Q: The target is ribosome-associated translation inhibitor RaiA from Bacteroidota: MNVNVHSIHFDADVKLVSFIKEKLAKLDQFHDSILSGEVFLRLEHDGENRENKVVEIRLAVPGNDLFAKRQGKSFEEAAITTVEALRSQVARAKESPRKVS

The starting binder is a nanobody: QVQLQESGGGLVQPGSSLRLSCAASGFTFSFYSMHWVRQAPGKGPEWVSIINANGNITNYATSVKGRFSISRDNPSKTLYLQMNSLRPEDSAVYYCARPIYEPDSDGYYSGGAGYRGQGTQVTVSS

Modelled complex:
Amino acid sequence: MNVNVHSIHFDADVKLVSFIKEKLAKLDQFHDSILSGEVFLRLEHDGENRENKVVEIRLAVPGNDLFAKRQGKSFEEAAITTVEALRSQVARAKESPRKVS
Amino acid sequence: QVQLQESGGGLVQPGSSLRLSCAASGFTFSFYSMHWVRQAPGKGPEWVSIINANGNITNYATSVKGRFSISRDNPSKTLYLQMNSLRPEDSAVYYCARPIYEPDSDGYYSGGAGYRGQGTQVTVSS
Repeated sequence: MNVNVHSIHFDADVKLVSFIKEKLAKLDQFHDSILSGEVFLRLEHDGENRENKVVEIRLAVPGNDLFAKRQGKSFEEAAITTVEALRSQVARAKESPRKVS
Repeated sequence: QVQLQESGGGLVQPGSSLRLSCAASGFTFSFYSMHWVRQAPGKGPEWVSIINANGNITNYATSVKGRFSISRDNPSKTLYLQMNSLRPEDSAVYYCARPIYEPDSDGYYSGGAGYRGQGTQVTVSS
């Protein structure tokens, strides 16, 4: 899938971006209709919250998109949990054929 | 206040072209994939097309592939559907749709999940 990474009000490290793209690429093994992923990396503005790294990922899928957002102490940790949540949604999609409501 | 307003529908003859527009407001348009969905009388909604957030990746239902072209203009917050070689079976109310990204939403299910406008009627008849 094509992956776009947006770091909101900061410059993301190249290794972090590559890490996220690698984790998302594994989802193609489980779903052949994922067109693209939009990744949003941000810091929550809270001077005392040390778990302030947010990773939000939206997968463009024909018919309807998939979405997950997680927060953690590092972007890598948040990315891992976000991707795992998306994998769960991909698995559920295979159980229920695509509906048009 | 997500708002979507479709326009550009009408009554046309088979083989004609129409261009639909969808004006978006109340959200950061450039951050969302967008869809077109249509609903003919007596039928459920049918997914038509998707475009990703920056506009460089598109996909279409097989029934319209090669005839319809989705595009977007992010500065003007506008989504488009160019419909060529229109057929009577293309007659429907056309909706633009934005996905819902909320924790309690299953936002995954095709065709109906998300915000959409009032729709614009397209009628193709000889």

Where does it sit?

A: Across the target's strand residues Leu35, Phe40, Arg58 and Phe67, and the loop carrying Asp65. Numbering is sequential along each chain, not by antibody convention. Structures and effects alike are computed, not measured.

Q: Each design is compared with the incumbent, the best so far. What do the binder edits p.Tyr101Asn and p.Tyr108Phe do to predicted affinity?

A: They reduce it. In CDR3, Tyr101 lies against target Arg58 and Phe67 and hydrogen-bonds to target Asp65, while binder Tyr108 only grazes the surface. Losing the ring at 101 may be the cost, but the variant has no reliable pose.

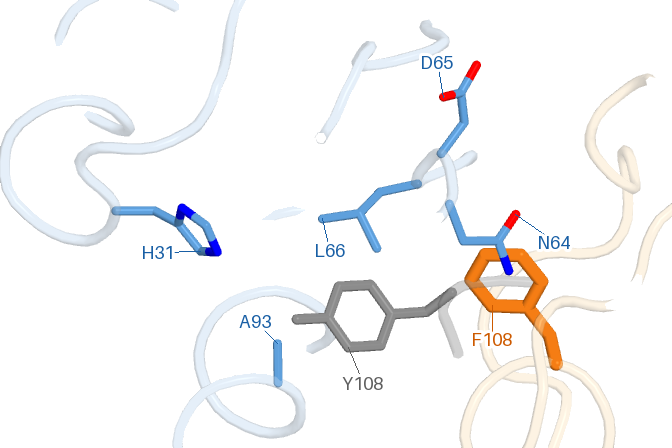
The p.Tyr108Phe edit is overlaid on the earlier pose near target Leu66 and Ala93, with the old side chain gray, the new orange and target residues blue. The close-ups each come from a single predicted structure, whose polar contacts are dashed; the description keeps to bonds found in a majority of the models.

Q: True or false: p.Ala53Glu with p.Pro99Leu would outperform the incumbent in predicted binding.

A: False, it would fall far short, with no trustworthy pose. CDR2's Ala53 touches target Glu38, and CDR3's Pro99 touches target Asp65. Charge repulsion at the first and crowding at the second are both plausible.

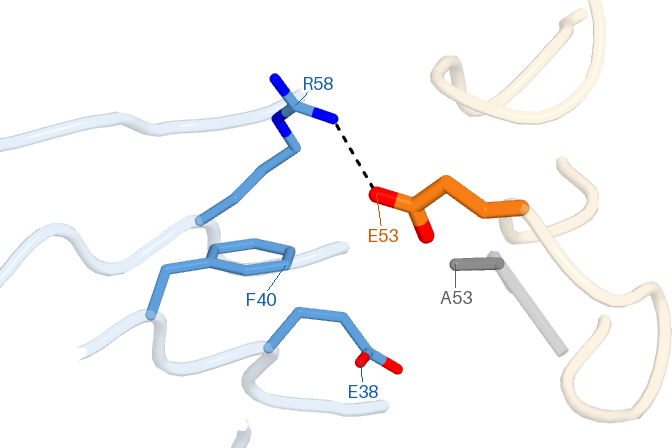
The p.Ala53Glu edit is shown with target Glu38, Phe40 and Arg58.

Q: After p.Ala53Arg and p.Tyr108Ile, does predicted binding go down?

A: Yes, it does. Arginine could complement target Glu38, yet the binder cannot be placed confidently. Position 53 may lack room, or the ring at 108 may matter.

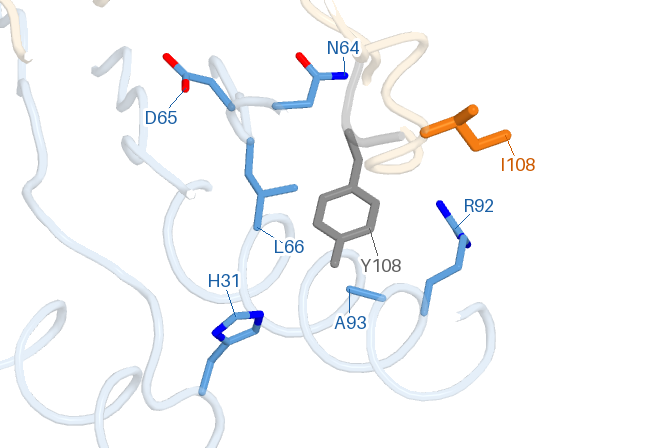
The p.Tyr108Ile edit is overlaid on the earlier pose near target Leu66, Arg92 and Ala93.

Q: What do p.Ile57Ala and p.Thr58Ser in CDR2 do to modelled affinity?

A: They raise it, and both carry forward. Ala57 keeps isoleucine's contact with target Leu35 but drops target Asn2, while Ser58 now brushes that leucine. These small changes do not clearly explain the gain.

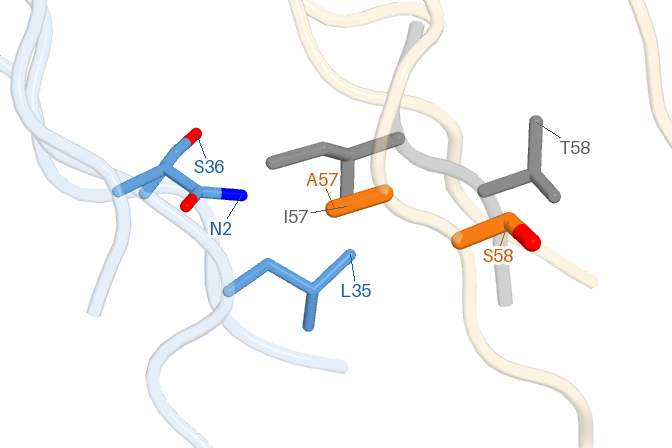
The p.Ile57Ala and p.Thr58Ser edits appear with target Asn2, Leu35 and Ser36.

Q: True or false: p.Glu102Tyr with p.Tyr109Asn is predicted to beat the incumbent.

A: False, they roughly tie, so the incumbent stays. Both CDR3 positions seem peripheral here: either residue at 102 skims target Phe67, and 109 loses only faint contact with target Asn64 and Asp65.

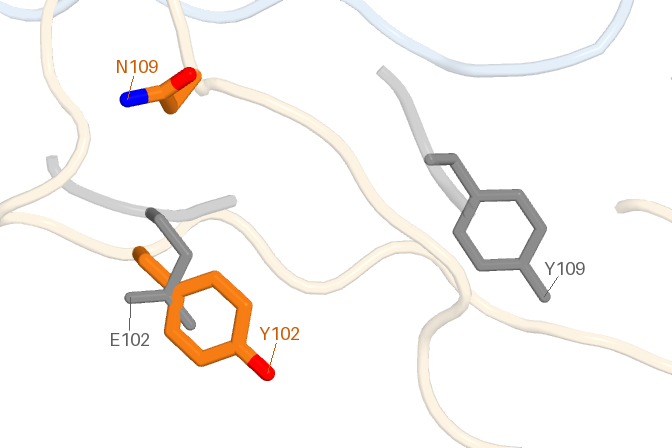
The p.Glu102Tyr and p.Tyr109Asn edits appear with the old binder overlaid on the new pose and no target residue close enough to draw.

Q: After p.His35Arg and p.Ser105Gln, does computed binding drop?

A: No, it stays about level, and neither is kept. CDR1's His35 touches target Asn64 and hydrogen-bonds to target Asp65. Arginine instead salt-bridges that aspartate and bonds to the backbone of target Val61 and Gly63. But the pose shifts, parting binder Ile50 from target Val61 and binder Asn59 from target Pro62, perhaps cancelling the benefit. CDR3's position 105 makes no lasting contact either way.

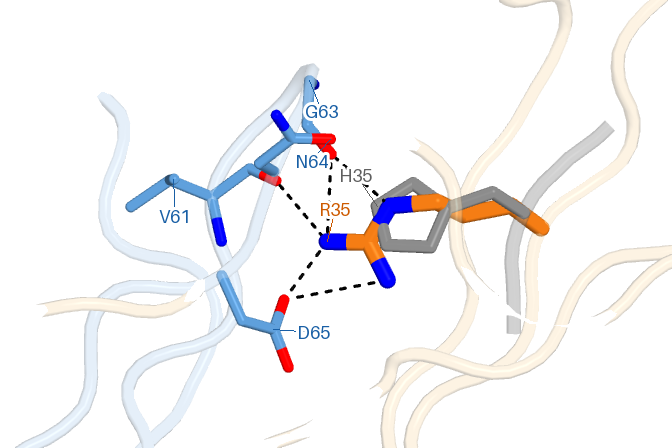
The p.His35Arg edit is shown with target Val61, Gly63, Asn64 and Asp65.

Q: What do p.Tyr32Phe and p.Tyr101Trp do to expected affinity?

A: They lower it. CDR1's position 32 still rests against target Arg58. Trp101 keeps target Arg58 and Phe67 but loses both packing and hydrogen bonding with target Asp65. The larger ring may fit poorly, though the hydroxyl lost at 32 could also count.

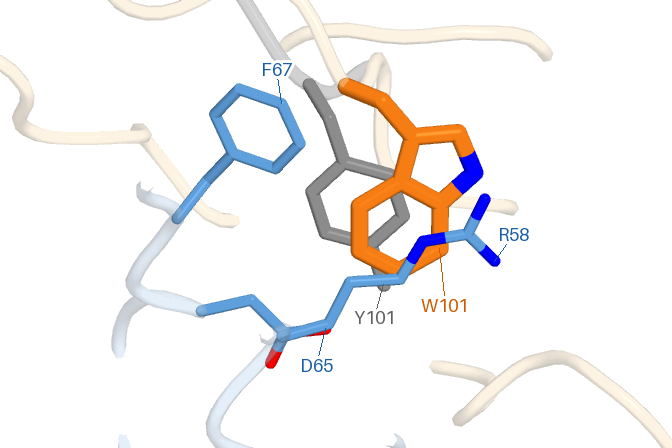
The p.Tyr101Trp edit is shown with target Arg58, Asp65 and Phe67.

Q: True or false: p.Phe31Ser with p.Tyr32Asp would improve on the incumbent's modelled binding.

A: False, it would do far worse, without a dependable pose. In CDR1, Phe31 meets target Phe40 and its backbone bonds to target Arg58, which binder Tyr32 also covers. Small polar replacements probably strip away that aromatic packing.

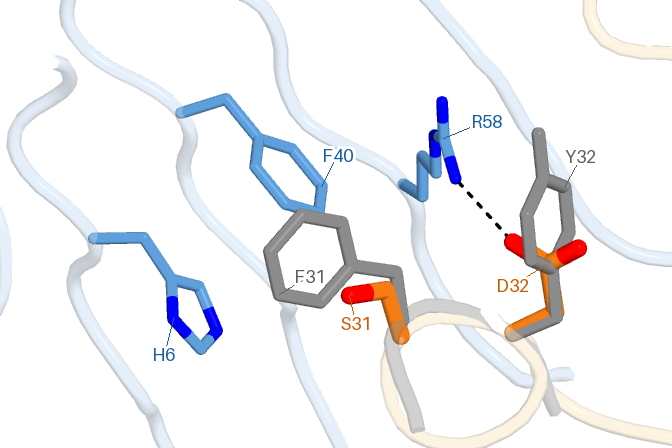
The p.Phe31Ser and p.Tyr32Asp edits appear with target His6, Phe40 and Arg58.

Q: After p.Ser33Arg and p.Tyr101Leu, does predicted binding fall?

A: Yes, sharply, and the placement becomes uncertain. CDR1's Ser33 and CDR3's Tyr101 both hydrogen-bond to target Asp65. Arginine may be too long for serine's space despite its favorable charge, and leucine lacks a flat ring.

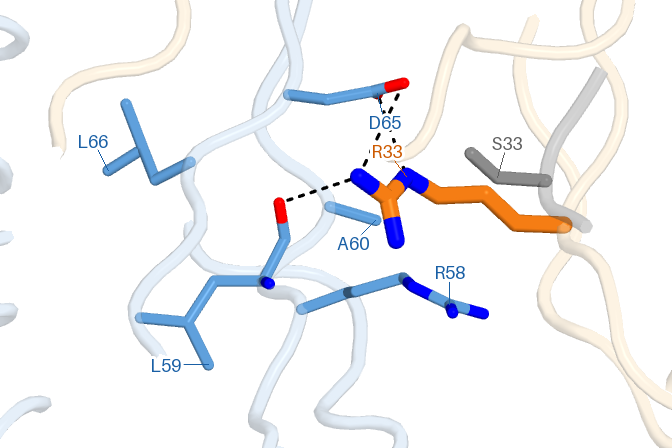
The p.Ser33Arg edit is shown with target Arg58, Ala60 and Asp65.

Q: What do p.Ala57Trp and p.Pro99His do to computed affinity?

A: They greatly reduce it. Compact residues against target Leu35 and Asp65 become bulky ones. That suggests crowding, but there is no reliable pose to check.

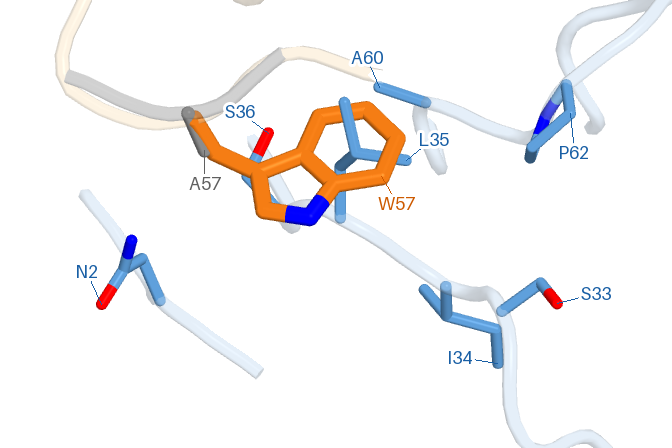
The p.Ala57Trp edit is overlaid on the earlier pose near target Asn2, Leu35 and Pro62.

Q: True or false: p.Tyr32Arg with p.Ala57Gly is expected to outperform the incumbent.

A: False, it falls far behind and finds no convincing pose. Arginine at 32 could repel target Arg58, while glycine removes the methyl group beside target Leu35 and may loosen CDR2.

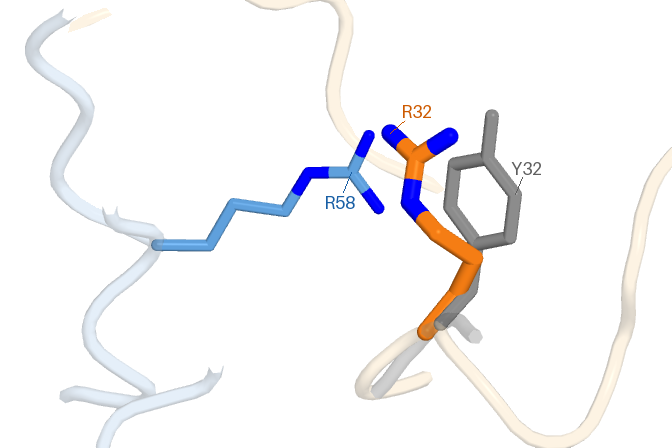
The p.Tyr32Arg edit is shown with target Arg58.

Q: After p.Pro99Ala and p.Asp106Tyr, does modelled binding weaken?

A: Yes, it weakens. Ala99 still touches target Asp65. CDR3's position 106 trades a salt bridge with target Arg92 for packing against target Leu66, Phe67 and Gln89. Either that trade or losing proline's rigidity could be responsible.

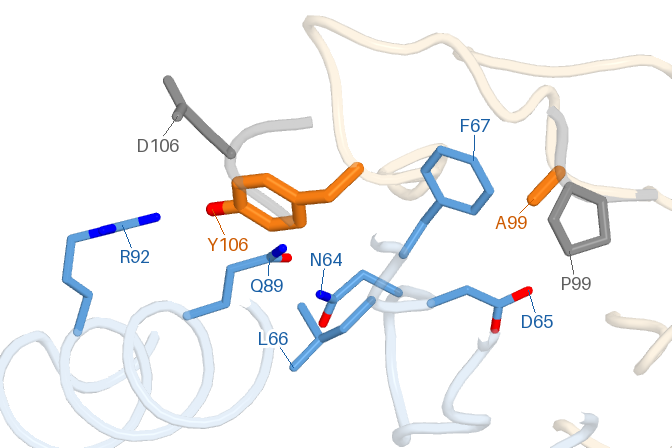
The p.Pro99Ala and p.Asp106Tyr edits appear near target Asp65, Gln89 and Arg92, with the old binder overlaid on the new pose.

Q: What do p.Ser58Thr and p.Tyr101Phe do to predicted affinity?

A: They leave it about the same, and the incumbent stands. Position 58 still grazes target Leu35. Phe101 keeps the packing against target Arg58, Asp65 and Phe67 without the hydrogen bond, suggesting that the ring matters more than its hydroxyl.

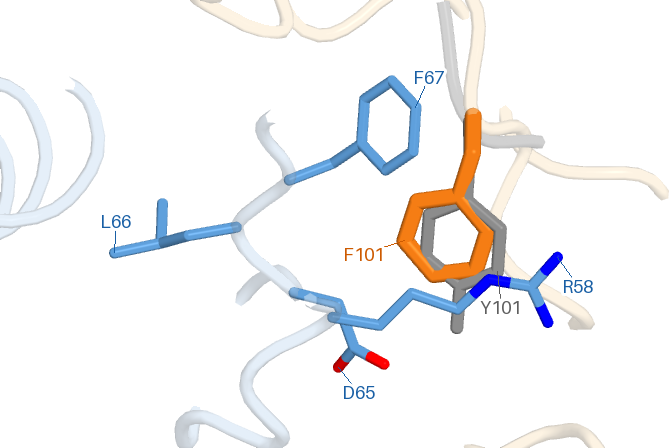
The p.Tyr101Phe edit is shown with target Arg58, Asp65 and Phe67.

Q: True or false: p.Tyr101Phe with p.Gly114Phe would beat the incumbent in computed binding.

A: True, by a wide margin, and both carry forward. Phe101 again keeps tyrosine's packing. In CDR3, Phe114 brushes target Gly63, Asn64 and Val100, where glycine has no stable contact. The pose shifts, adding a backbone hydrogen bond between binder Asp106 and target Arg70 and separating binder Ala57 from target Leu35. The previous tie points toward Phe114, but that design also differs at 58, so the credit is uncertain.

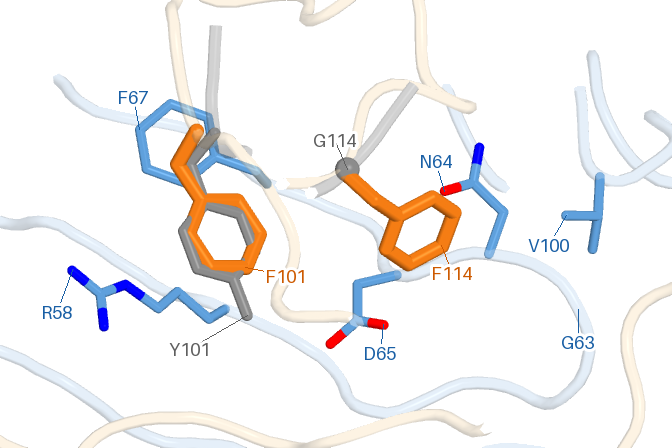
The p.Tyr101Phe and p.Gly114Phe edits appear with target Arg58, Asn64, Asp65, Phe67 and Val100.

Q: After p.Ser33Met and p.Pro99Leu, does expected binding go down?

A: Yes, steeply, leaving no credible pose. Both original residues meet target Asp65. Methionine removes serine's hydrogen-bonding hydroxyl, and two larger greasy side chains probably suit that charged spot poorly.

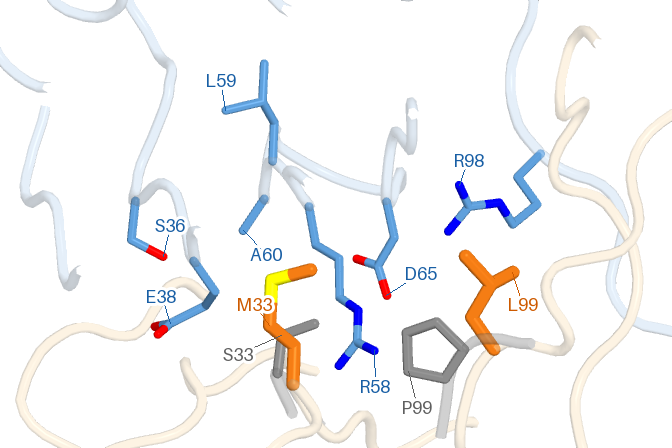
The p.Ser33Met and p.Pro99Leu edits appear with target Arg58, Ala60 and Asp65.

Q: What do p.Phe31Met and p.Ser58Asn do to modelled affinity?

A: They reduce it. Met31 keeps target Phe40 and the backbone bond to target Arg58 but loses target His6. Position 58 still skims target Leu35, which binder Ala57 meets again. The missing ring is a plausible cause, though not an isolated one.

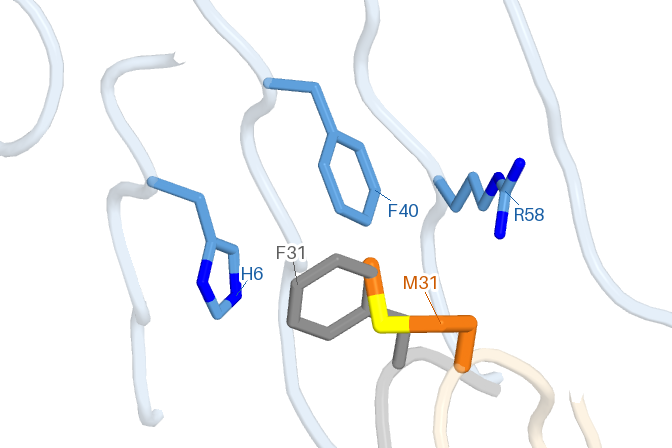
The p.Phe31Met edit is shown with target His6, Phe40 and Arg58.

Q: True or false: p.Tyr32Glu with p.Gly111Ala is predicted to surpass the incumbent.

A: False, it underperforms, although Glu32 replaces packing with a salt bridge to target Arg58 and binder Ala57 regains target Leu35. CDR3's position 111 still grazes target Asn64 and Arg98, but binder Pro103 loses target Phe67, and binder Gly112 loses its backbone bond to target Asn64. The charge pair apparently cannot offset those losses.

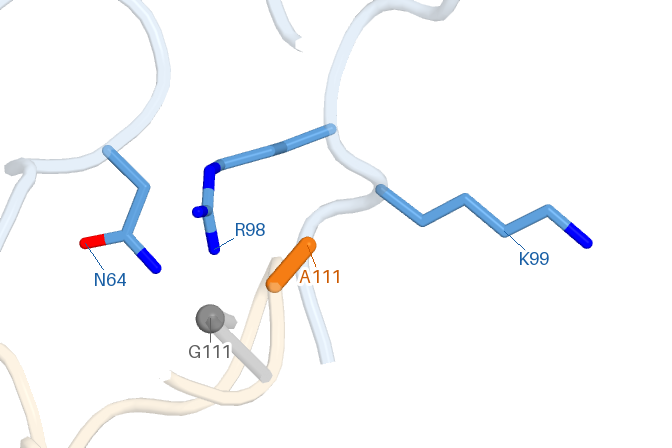
The p.Gly111Ala edit is shown with target Asn64, Arg98 and Lys99.

Q: After p.Ile50Gly and p.Gly112Asn, does predicted binding decline?

A: Yes, greatly, and the pose is unresolved. CDR2's Ile50 covers target Leu35, Ala60, Val61 and Pro62, a hydrophobic patch glycine cannot fill. CDR3's Gly112 makes backbone bonds to target Asn64 and Ser101, which asparagine might distort.

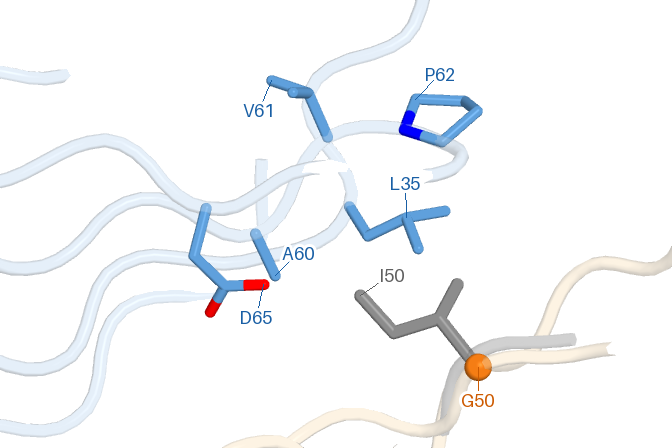
The p.Ile50Gly edit is shown with target Leu35, Ala60, Val61 and Pro62.

Q: Which design is best overall?

A: The one carrying p.Ile57Ala, p.Thr58Ser, p.Tyr101Phe and p.Gly114Phe. It is predicted to bind far better than the start, with moderate confidence in its interface.

Its sequence is: QVQLQESGGGLVQPGSSLRLSCAASGFTFSFYSMHWVRQAPGKGPEWVSIINANGNASNYATSVKGRFSISRDNPSKTLYLQMNSLRPEDSAVYYCARPIFEPDSDGYYSGGAFYRGQGTQVTVSS

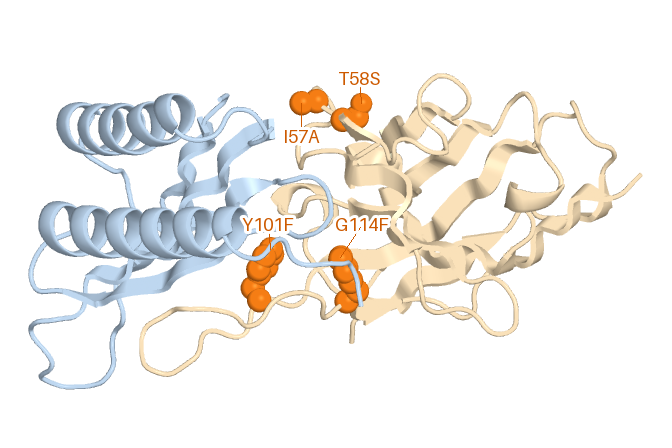
The whole final complex shows the target pale blue, the binder pale orange and side chains differing from the start as orange spheres.

Q: What does this target want from a binder?

A: The predictions favor aromatic packing: binder Phe31 against target His6 and Phe40, binder Tyr32 against target Arg58, and phenylalanine or tyrosine at 101 across target Arg58, Asp65 and Phe67. Around target Asp65, they favor the binder's small polar Ser33, compact Pro99 and a hydrogen-bond donor at 35. They also favor hydrophobic Ile50, small residues at 53 and 57, Asp106, Gly112 and, tentatively, Phe114 on the binder.

Because edits come in pairs, each preference is an inference. The predictions disfavor designs with bulk at binder positions 33, 53 or 99, charge at 32, or rings removed from 31 or 101.